# Shaping a minibinder against a fungal thioesterase domain

A threonine sits just after two glycines in a short loop, where both its hydroxyl and the neighbouring backbone are available for hydrogen bonds. Beside it run strands bearing phenylalanines and charged side chains. This is our site, on a thioesterase domain-containing protein from Pleosporaceae.

Here is the target: MSSDAPNDPDILAHVEKYWEDRKPSSPIYQFLLDDIKLTYAAKGVVRARLPLTKNHVNTHGSIHGSVSATLVDWVGGVAIAAWDNRSKTGVSTDIHISYLSGAKDGDTIEIEGRADKVGGTLAFTTATISKVVDGKPGPIVAMGSHTKFIKV

And here is our starting minibinder: SNEENDKIGKQLKKEMKDLAKKVGLDKTKEFKDVLSKFVNAVKTKKVTQDDIYDLAEKFVKVMFMAELTEDELFRALRLATLLIRLLRRIMQ

Predicted complex (target, then binder):
């Protein structure tokens, strides 16, 4: 965080609008991420927090791997939108996820997405999901990489 | 292992050449340059994250020099994905 740019209100407003426009047309995102809140944006970097509920956990009471995968999918598009304020962020060609620890119903998680490179045809993003502890990101729940084809 | 990565690299090289030939790009300087860089990365086992991004993006860009069918586009994107996965393994 110490090397990160300060929150940019204009980029944050753009990615909030990007999400608002996309959410009603995506039942998967609407069901899982209705309560997600963007909390930070800078050029190509976003952070969001999601309180976990019964809808997000498996039979063991831990966050479903599919919820983590949906977050990685979602944040890749948002990070690209934060890169240059585009409204269309292409289609996914690859998502890779490592599941590192759990989070439970009642926990809040933070996902950070970064557009590591936005080229003319492909964009490359990474994501980190952390459990929030004392208001700050704590143990890493999952990490992902996400490649999007952006020439449409 | 290095032996496994070499085997995958040879298969990817073949598939990249086959697609480029199908769409009429196999003899172009642009395709030859991308293929040469890929082959060298696999051979030397020396590749950075920026190299991987540049090579994958350039491969897809070169393939757009041709008019691609939907199937050919999906083949190109799949090969770019497999290239990224292999070179990440080599980098680690």
């Amino acid at each position: 965080m110490s090397s990160d740019a300060p929150n940019d209100p204009d980029i944050l407003a753009h990615v909030e609008k990007y999400w608002e426009d996309r959410k009603p047309s995506s039942p998967i995102y609407q069901f899982l991420l209705d309560d997600i809140k963007l909390t930070y944006a800078a050029k190509g970097v976003v952070r969001a927090r999601l309180p976990l509920t019964k809808n997000h956990v498996n039979t063991h009471g831990s966050i479903h791997g599919s919820v983590s995968a949906t977050l990685v999918d979602w944040v890749g598009g948002v990070a690209i939108a934060a890169w240059d304020n585009r409204s269309k962020t292409g289609v996914s060609t690859d998502i890779h996820i490592s599941y590192l620890s759990g989070a439970k119903d009642g926990d809040t998680i933070e996902i950070e997405g970064r557009a590591d490179k936005v080229g003319g045809t492909l964009a490359f993003t990474t994501a980190t999901i952390s459990k929030v502890v004392d208001g700050k990101p704590g143990p890493i729940v999952a990490m992902g990489s996400h490649t999007k084809f952006i020439k449409v | 292992s290095n032996e496994e990565n070499d085997k995958i690299g040879k298969q990817l090289k073949k598939e990249m050449k086959d697609l480029a030939k199908k769409v009429g790009l196999d003899k172009t300087k642009e395709f030859k340059d991308v293929l040469s860089k890929f082959v060298n990365a696999v051979k030397t086992k020396k590749v950075t994250q920026d190299d991987i991004y540049d090579l994958a993006e350039k491969f897809v860009k070169v393939m757009f020099m041709a008019e691609l069918t939907e199937d050919e586009l999906f083949r190109a994107l799949r090969l770019a994905t497999l290239l990224i996965r292999l070179l990440r393994r080599i980098m680690q």

Every structure and binding outcome we discuss comes from computation, with nothing measured. Each trial alters the best design so far, which we call the template. The binder ends at residue 92, so higher numbers always belong to the target. Binder helix 3 lies against the loop around Thr121, while helix 4 faces the strands.

## 1. p.Tyr53Thr/p.Glu57Met/p.Thr81Arg

We begin with a triple change, and predicted affinity is lower. In the template, Tyr53 hydrogen-bonds to target Asp116, Glu57 bonds to the loop, and Thr81 rests against target Asp94. The variant cannot be placed reliably, so we cannot say which change is responsible. We keep the starting design.

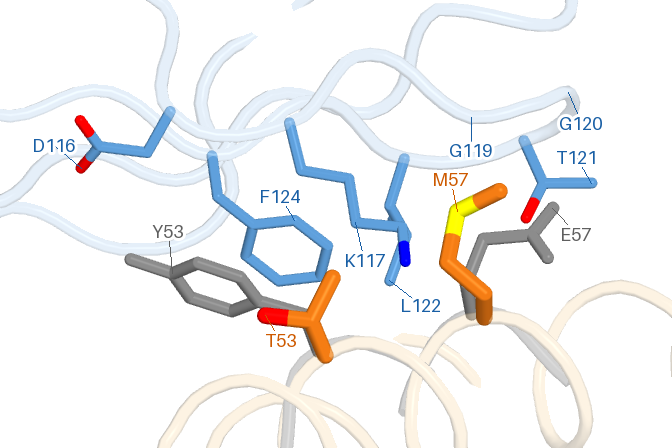
The changes p.Tyr53Thr/p.Glu57Met are laid onto the template's pose near target Asp116, Lys117 and Thr121, with old side chains gray, new ones orange and target residues blue. These views use one predicted model apiece and draw its polar contacts as dashes; the description keeps to bonds found in a majority of the models.

## 2. p.Glu57Asp

Shortening this helix 3 glutamate to aspartate is predicted to stabilize the complex. Glu57 already hydrogen-bonds to the backbone of target Gly120 and Thr121, and to the Thr121 side chain. Asp57 keeps those bonds, adds the backbone of Leu122, and engages Thr121 through its own backbone. The shorter acid seems to nest more closely in the loop, outweighing a lost bond between Tyr53 and target Asp116. We carry Asp57 forward.

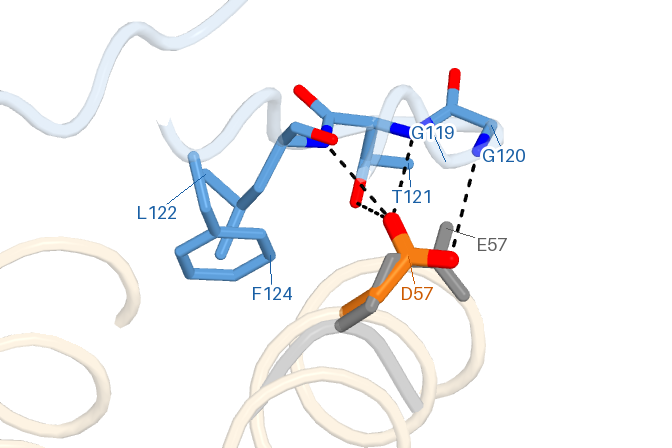
Here p.Glu57Asp appears with target Gly119, Gly120, Thr121 and Leu122.

## 3. p.Phe64Met

With methionine replacing phenylalanine farther along helix 3, the modelled interface improves. Both side chains lie against target Phe149 and Lys151, so the contacts alone do not explain the gain. Perhaps a flexible nonpolar chain settles there more easily than a rigid ring. Met64 joins the template.

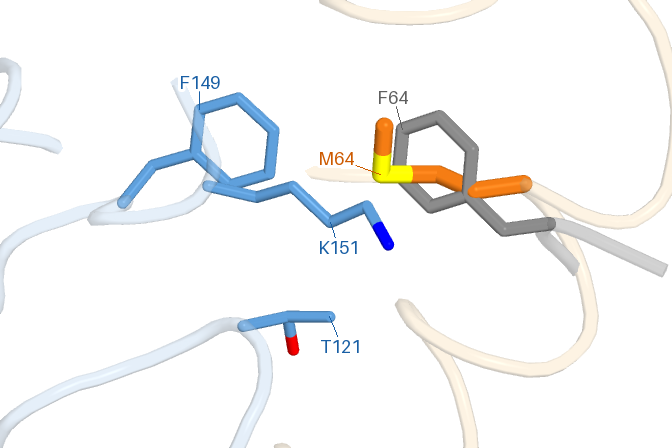
We see p.Phe64Met beside target Phe149 and Lys151.

## 4. p.Tyr53Arg/p.Val60Leu/p.Leu73Lys

This combination is strongly disfavored by the calculation. In the template, Tyr53 leans on target Lys117 and Phe124, Val60 on Thr121, Leu122 and Phe149, and Leu73 on Phe149. Positive charges plausibly suit this largely nonpolar surface poorly, but no dependable arrangement emerges to check that against. The template stands.

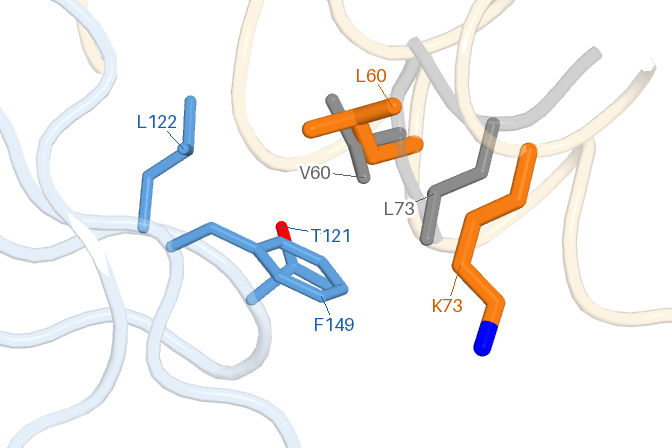
The changes p.Val60Leu/p.Leu73Lys are shown with target Thr121, Leu122 and Phe149.

## 5. p.Ile84Gln

On helix 4, isoleucine becomes glutamine, and predicted affinity is higher. Either residue contacts target Phe124. The differences appear on helix 3, where Tyr53 regains its packing and hydrogen bond with target Asp116, and Ala56 now meets Phe124. Isoleucine branches right beside the backbone, so removing that bulk may let both helices settle. We keep Gln84.

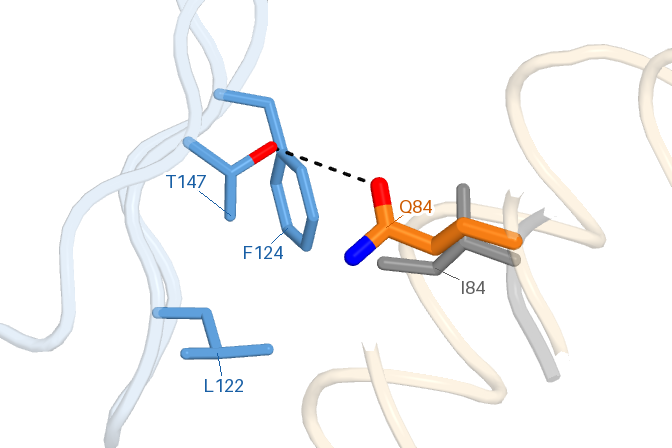
This view shows p.Ile84Gln with target Leu122, Phe124 and Thr147.

## 6. p.Met64Arg

Arginine at position 64 is predicted to destabilize the complex severely. It still touches target Phe149, but exchanges methionine's packing against Lys151 for a hydrogen bond to that residue's backbone. The new bond probably cannot repay the cost of bringing a positive charge to a nonpolar patch beside a lysine. Met64 stays.

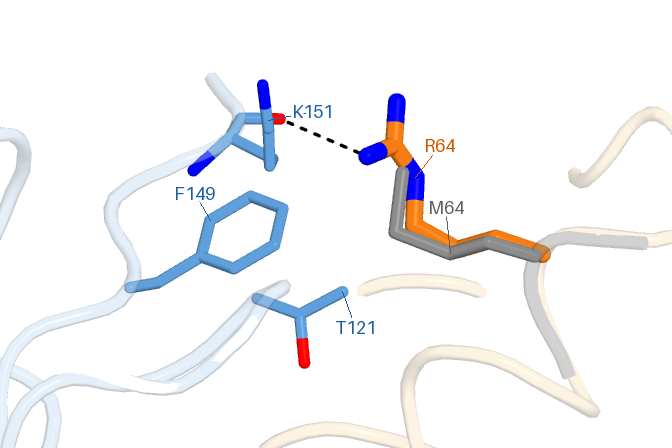
Target Phe149 and Lys151 are drawn around p.Met64Arg.

## 7. p.Tyr53Met/p.Leu77Met/p.Arg85Leu

Predicted affinity is far lower after these changes. They remove the Tyr53 hydroxyl near target Asp116 and the Arg85 charge that pairs with target Asp94, and they replace Leu77, which covers Thr93 and Phex149's surface. Losing the polar partners may matter, but the variant has no trustworthy placement and the effects cannot be separated. None is retained.

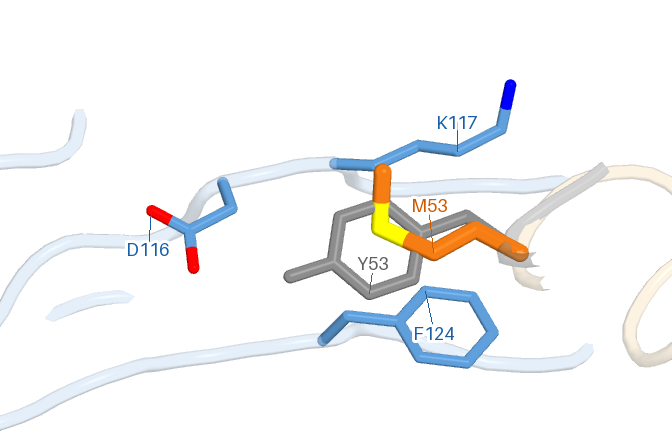
Here p.Tyr53Met appears with target Asp116, Lys117 and Phe124.

## 8. p.Asp50Gln/p.Asp51Glu/p.Lys61Thr

The calculation favors this set of helix 3 changes. Lys61 only grazes target Thr121, whereas Thr61 hydrogen-bonds to it. Position 50 goes from no lasting contact to brushing target Lys117, position 51 stays unengaged, and Asp57 gains packing against Lys117. The new bond is a tempting explanation, but the gain belongs to the group, and all three enter the template.

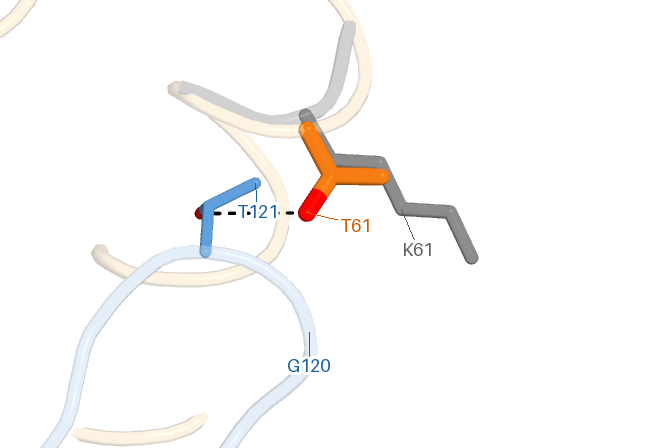
We see p.Lys61Thr beside target Gly120 and Thr121.

## 9. p.Asp57Gln

When glutamine takes position 57, the modelled interface deteriorates sharply. It still bonds to the backbone of target Gly120 and Thr121, but loses aspartate's bonds to the Leu122 backbone and the Thr121 side chain, along with the Lys117 contact. The loop appears to prefer a short, charged acceptor to a longer, neutral amide. Asp57 remains.

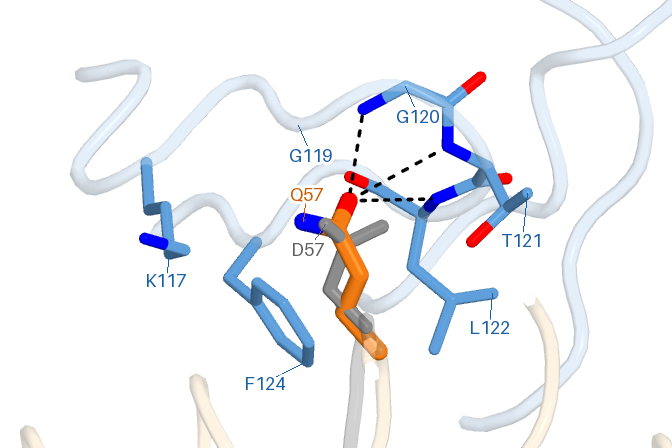
The change p.Asp57Gln is shown with target Lys117, Gly120, Thr121 and Leu122.

## 10. p.Gln84Met

Methionine at position 84 leaves predicted affinity about the same. It rests on target Phe124 just as glutamine does, which suggests that the amide itself is dispensable. The template keeps Gln84.

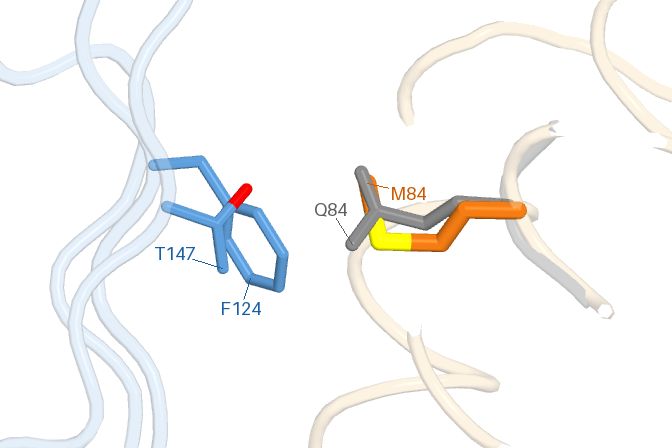
This view shows p.Gln84Met with target Phe124 and Thr147.

## 11. p.Gln84Ile

Returning to isoleucine is predicted to destabilize the complex. Position 84 still meets target Phe124, but Ala56 and Asp57 lose touch with that ring, and Tyr53 loses its bond to target Asp116. This largely mirrors trial 5, supporting the idea that branching near the backbone disturbs the neighbouring helix. We stay with Gln84.

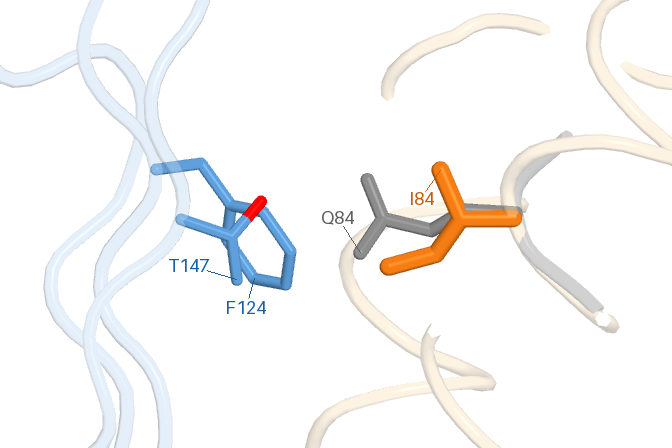
Target Phe124 and Thr147 are drawn beside p.Gln84Ile.

## 12. p.Thr61Ser

The calculation is essentially indifferent to serine at position 61. Threonine's hydrogen bond to target Thr121 gives way to a glancing contact. That bond therefore seems to contribute little, and we should hesitate to credit it for trial 8. Thr61 is retained.

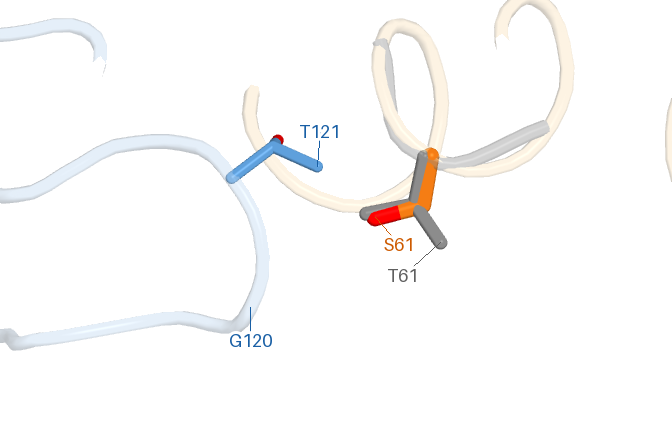
Here p.Thr61Ser appears with target Gly120 and Thr121.

## 13. p.Leu73Phe/p.Leu77Glu/p.Arg88His

With these helix 4 changes, predicted affinity is much lower. Phe73 maintains contact with target Phe149, but Glu77 loses that ring and keeps only Thr93. His88 gives up arginine's faint contacts with target Asp94 and Ser145. Over on helix 3, Asp57 loses its Lys117 contact and some of its bonding to Thr121. An acid in a nonpolar position is a plausible cause, though it is never tested alone. The template is unchanged.

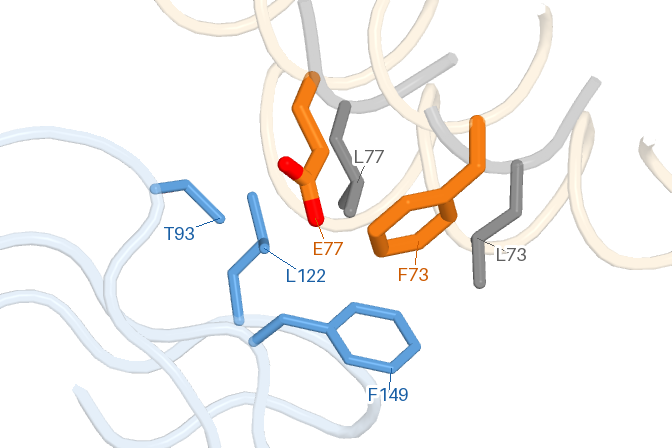
We see p.Leu73Phe/p.Leu77Glu with target Thr93, Leu122 and Phe149.

## 14. p.Val60Met/p.Met64Glu/p.Leu73Val

This trio is disfavored by the calculation. Glu64 forms a salt bridge with target Lys151, and Val73 still reaches Phe149, but positions 60 and 64 both leave that ring. Thr61 also loses its bond to target Thr121. The new charge pair apparently does not make up for the lost packing, and we set the variant aside.

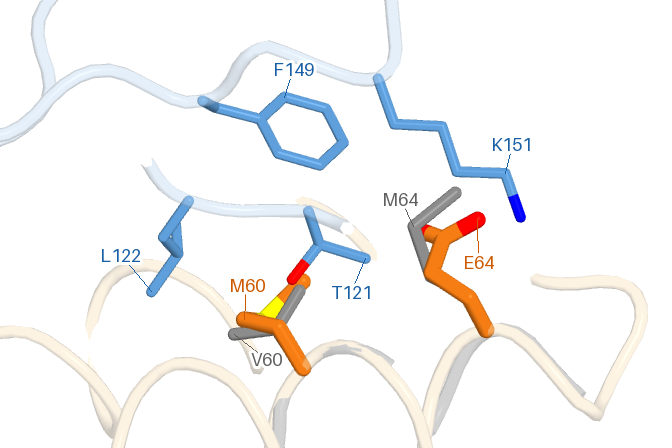
The changes p.Val60Met/p.Met64Glu are shown with target Thr121, Leu122, Phe149 and Lys151.

## 15. p.Gln84Glu

Glutamate at position 84 makes no appreciable difference to predicted affinity. It preserves the contact with target Phe124, although its charge lies near target Asp94 and Asp57 slips off Phe124. Since glutamine, methionine and glutamate fare alike, shape seems to matter more here than polarity. Gln84 stays.

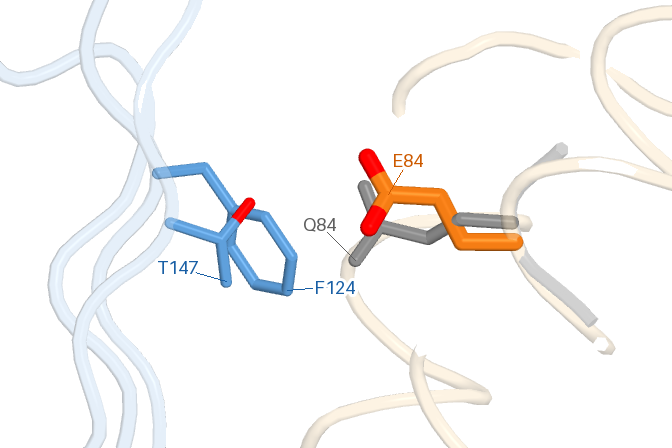
This view shows p.Gln84Glu with target Phe124 and Thr147.

## 16. p.Lys45Arg

Exchanging lysine for arginine in a binder loop is predicted to be about neutral. Neither side chain makes a lasting contact with the target, which fits that result. We keep Lys45.

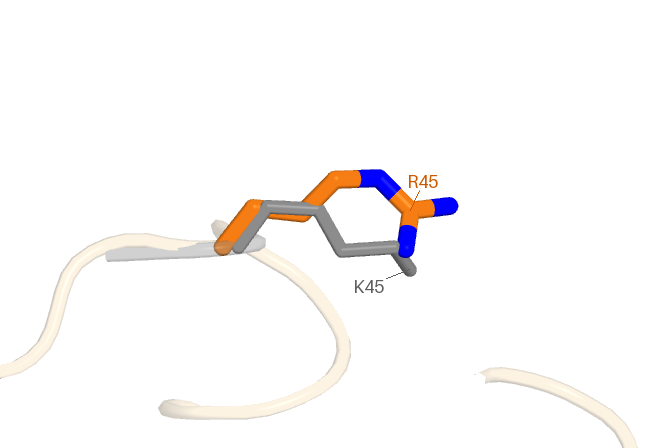
The change p.Lys45Arg is shown with no target residue near enough to draw.

## 17. p.Asp54Ser

With serine at position 54 on helix 3, predicted affinity holds roughly steady. Aspartate's salt bridge to target Lys117 dwindles to a light touch, and Asp57 loses its packing against that lysine. The bridge may be worth little because water competes for both charges. Asp54 remains in the template.

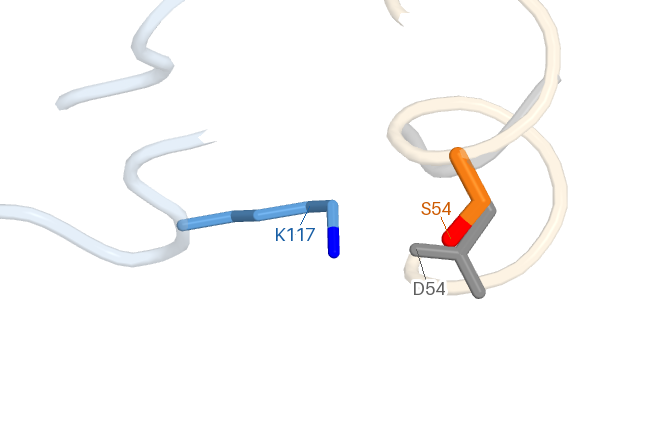
Target Lys117 is drawn beside p.Asp54Ser.

## What this target wants from a binder

Our best design is the template from trial 8, carrying p.Asp50Gln/p.Asp51Glu/p.Glu57Asp/p.Lys61Thr/p.Phe64Met/p.Ile84Gln. The calculation strongly favors it over the start and models its interface with confidence.

Its sequence is: SNEENDKIGKQLKKEMKDLAKKVGLDKTKEFKDVLSKFVNAVKTKKVTQQEIYDLADKFVTVMMMAELTEDELFRALRLATLLQRLLRRIMQ

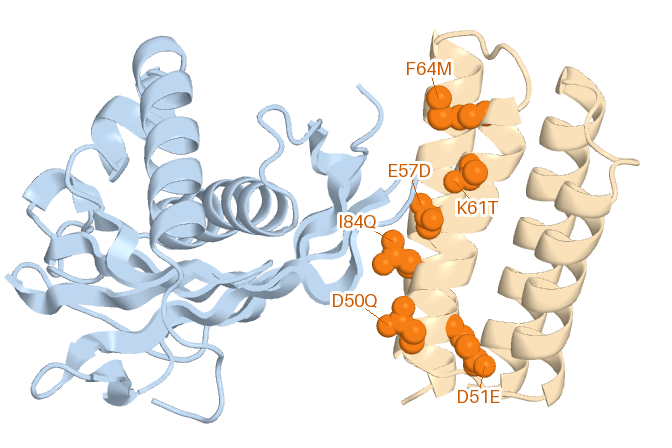
The whole final complex shows the target in pale blue and the binder in pale orange, with side chains that differ from the start as orange spheres.

The predictions favor a short acid at binder position 57, hydrogen-bonded along target Gly120, Thr121 and Leu122. Around target Phe149 they favor nonpolar cover from Val60, Met64, Leu73 and Leu77, although only position 64 is tested alone. Against target Phe124, they prefer a residue at position 84 that does not branch beside the backbone.

The favored design also keeps Tyr53 on target Asp116 and Arg85 paired with target Asp94, but the evidence for both comes from combined changes. Positions 54 and 61 are more forgiving, and each accepts serine.

As for what to avoid, the predictions argue against glutamate or glutamine at 57, isoleucine at 84, and phenylalanine or especially arginine at 64. More tentatively, they disfavor charged side chains around target Phe149, even when these offer a new hydrogen bond or salt bridge.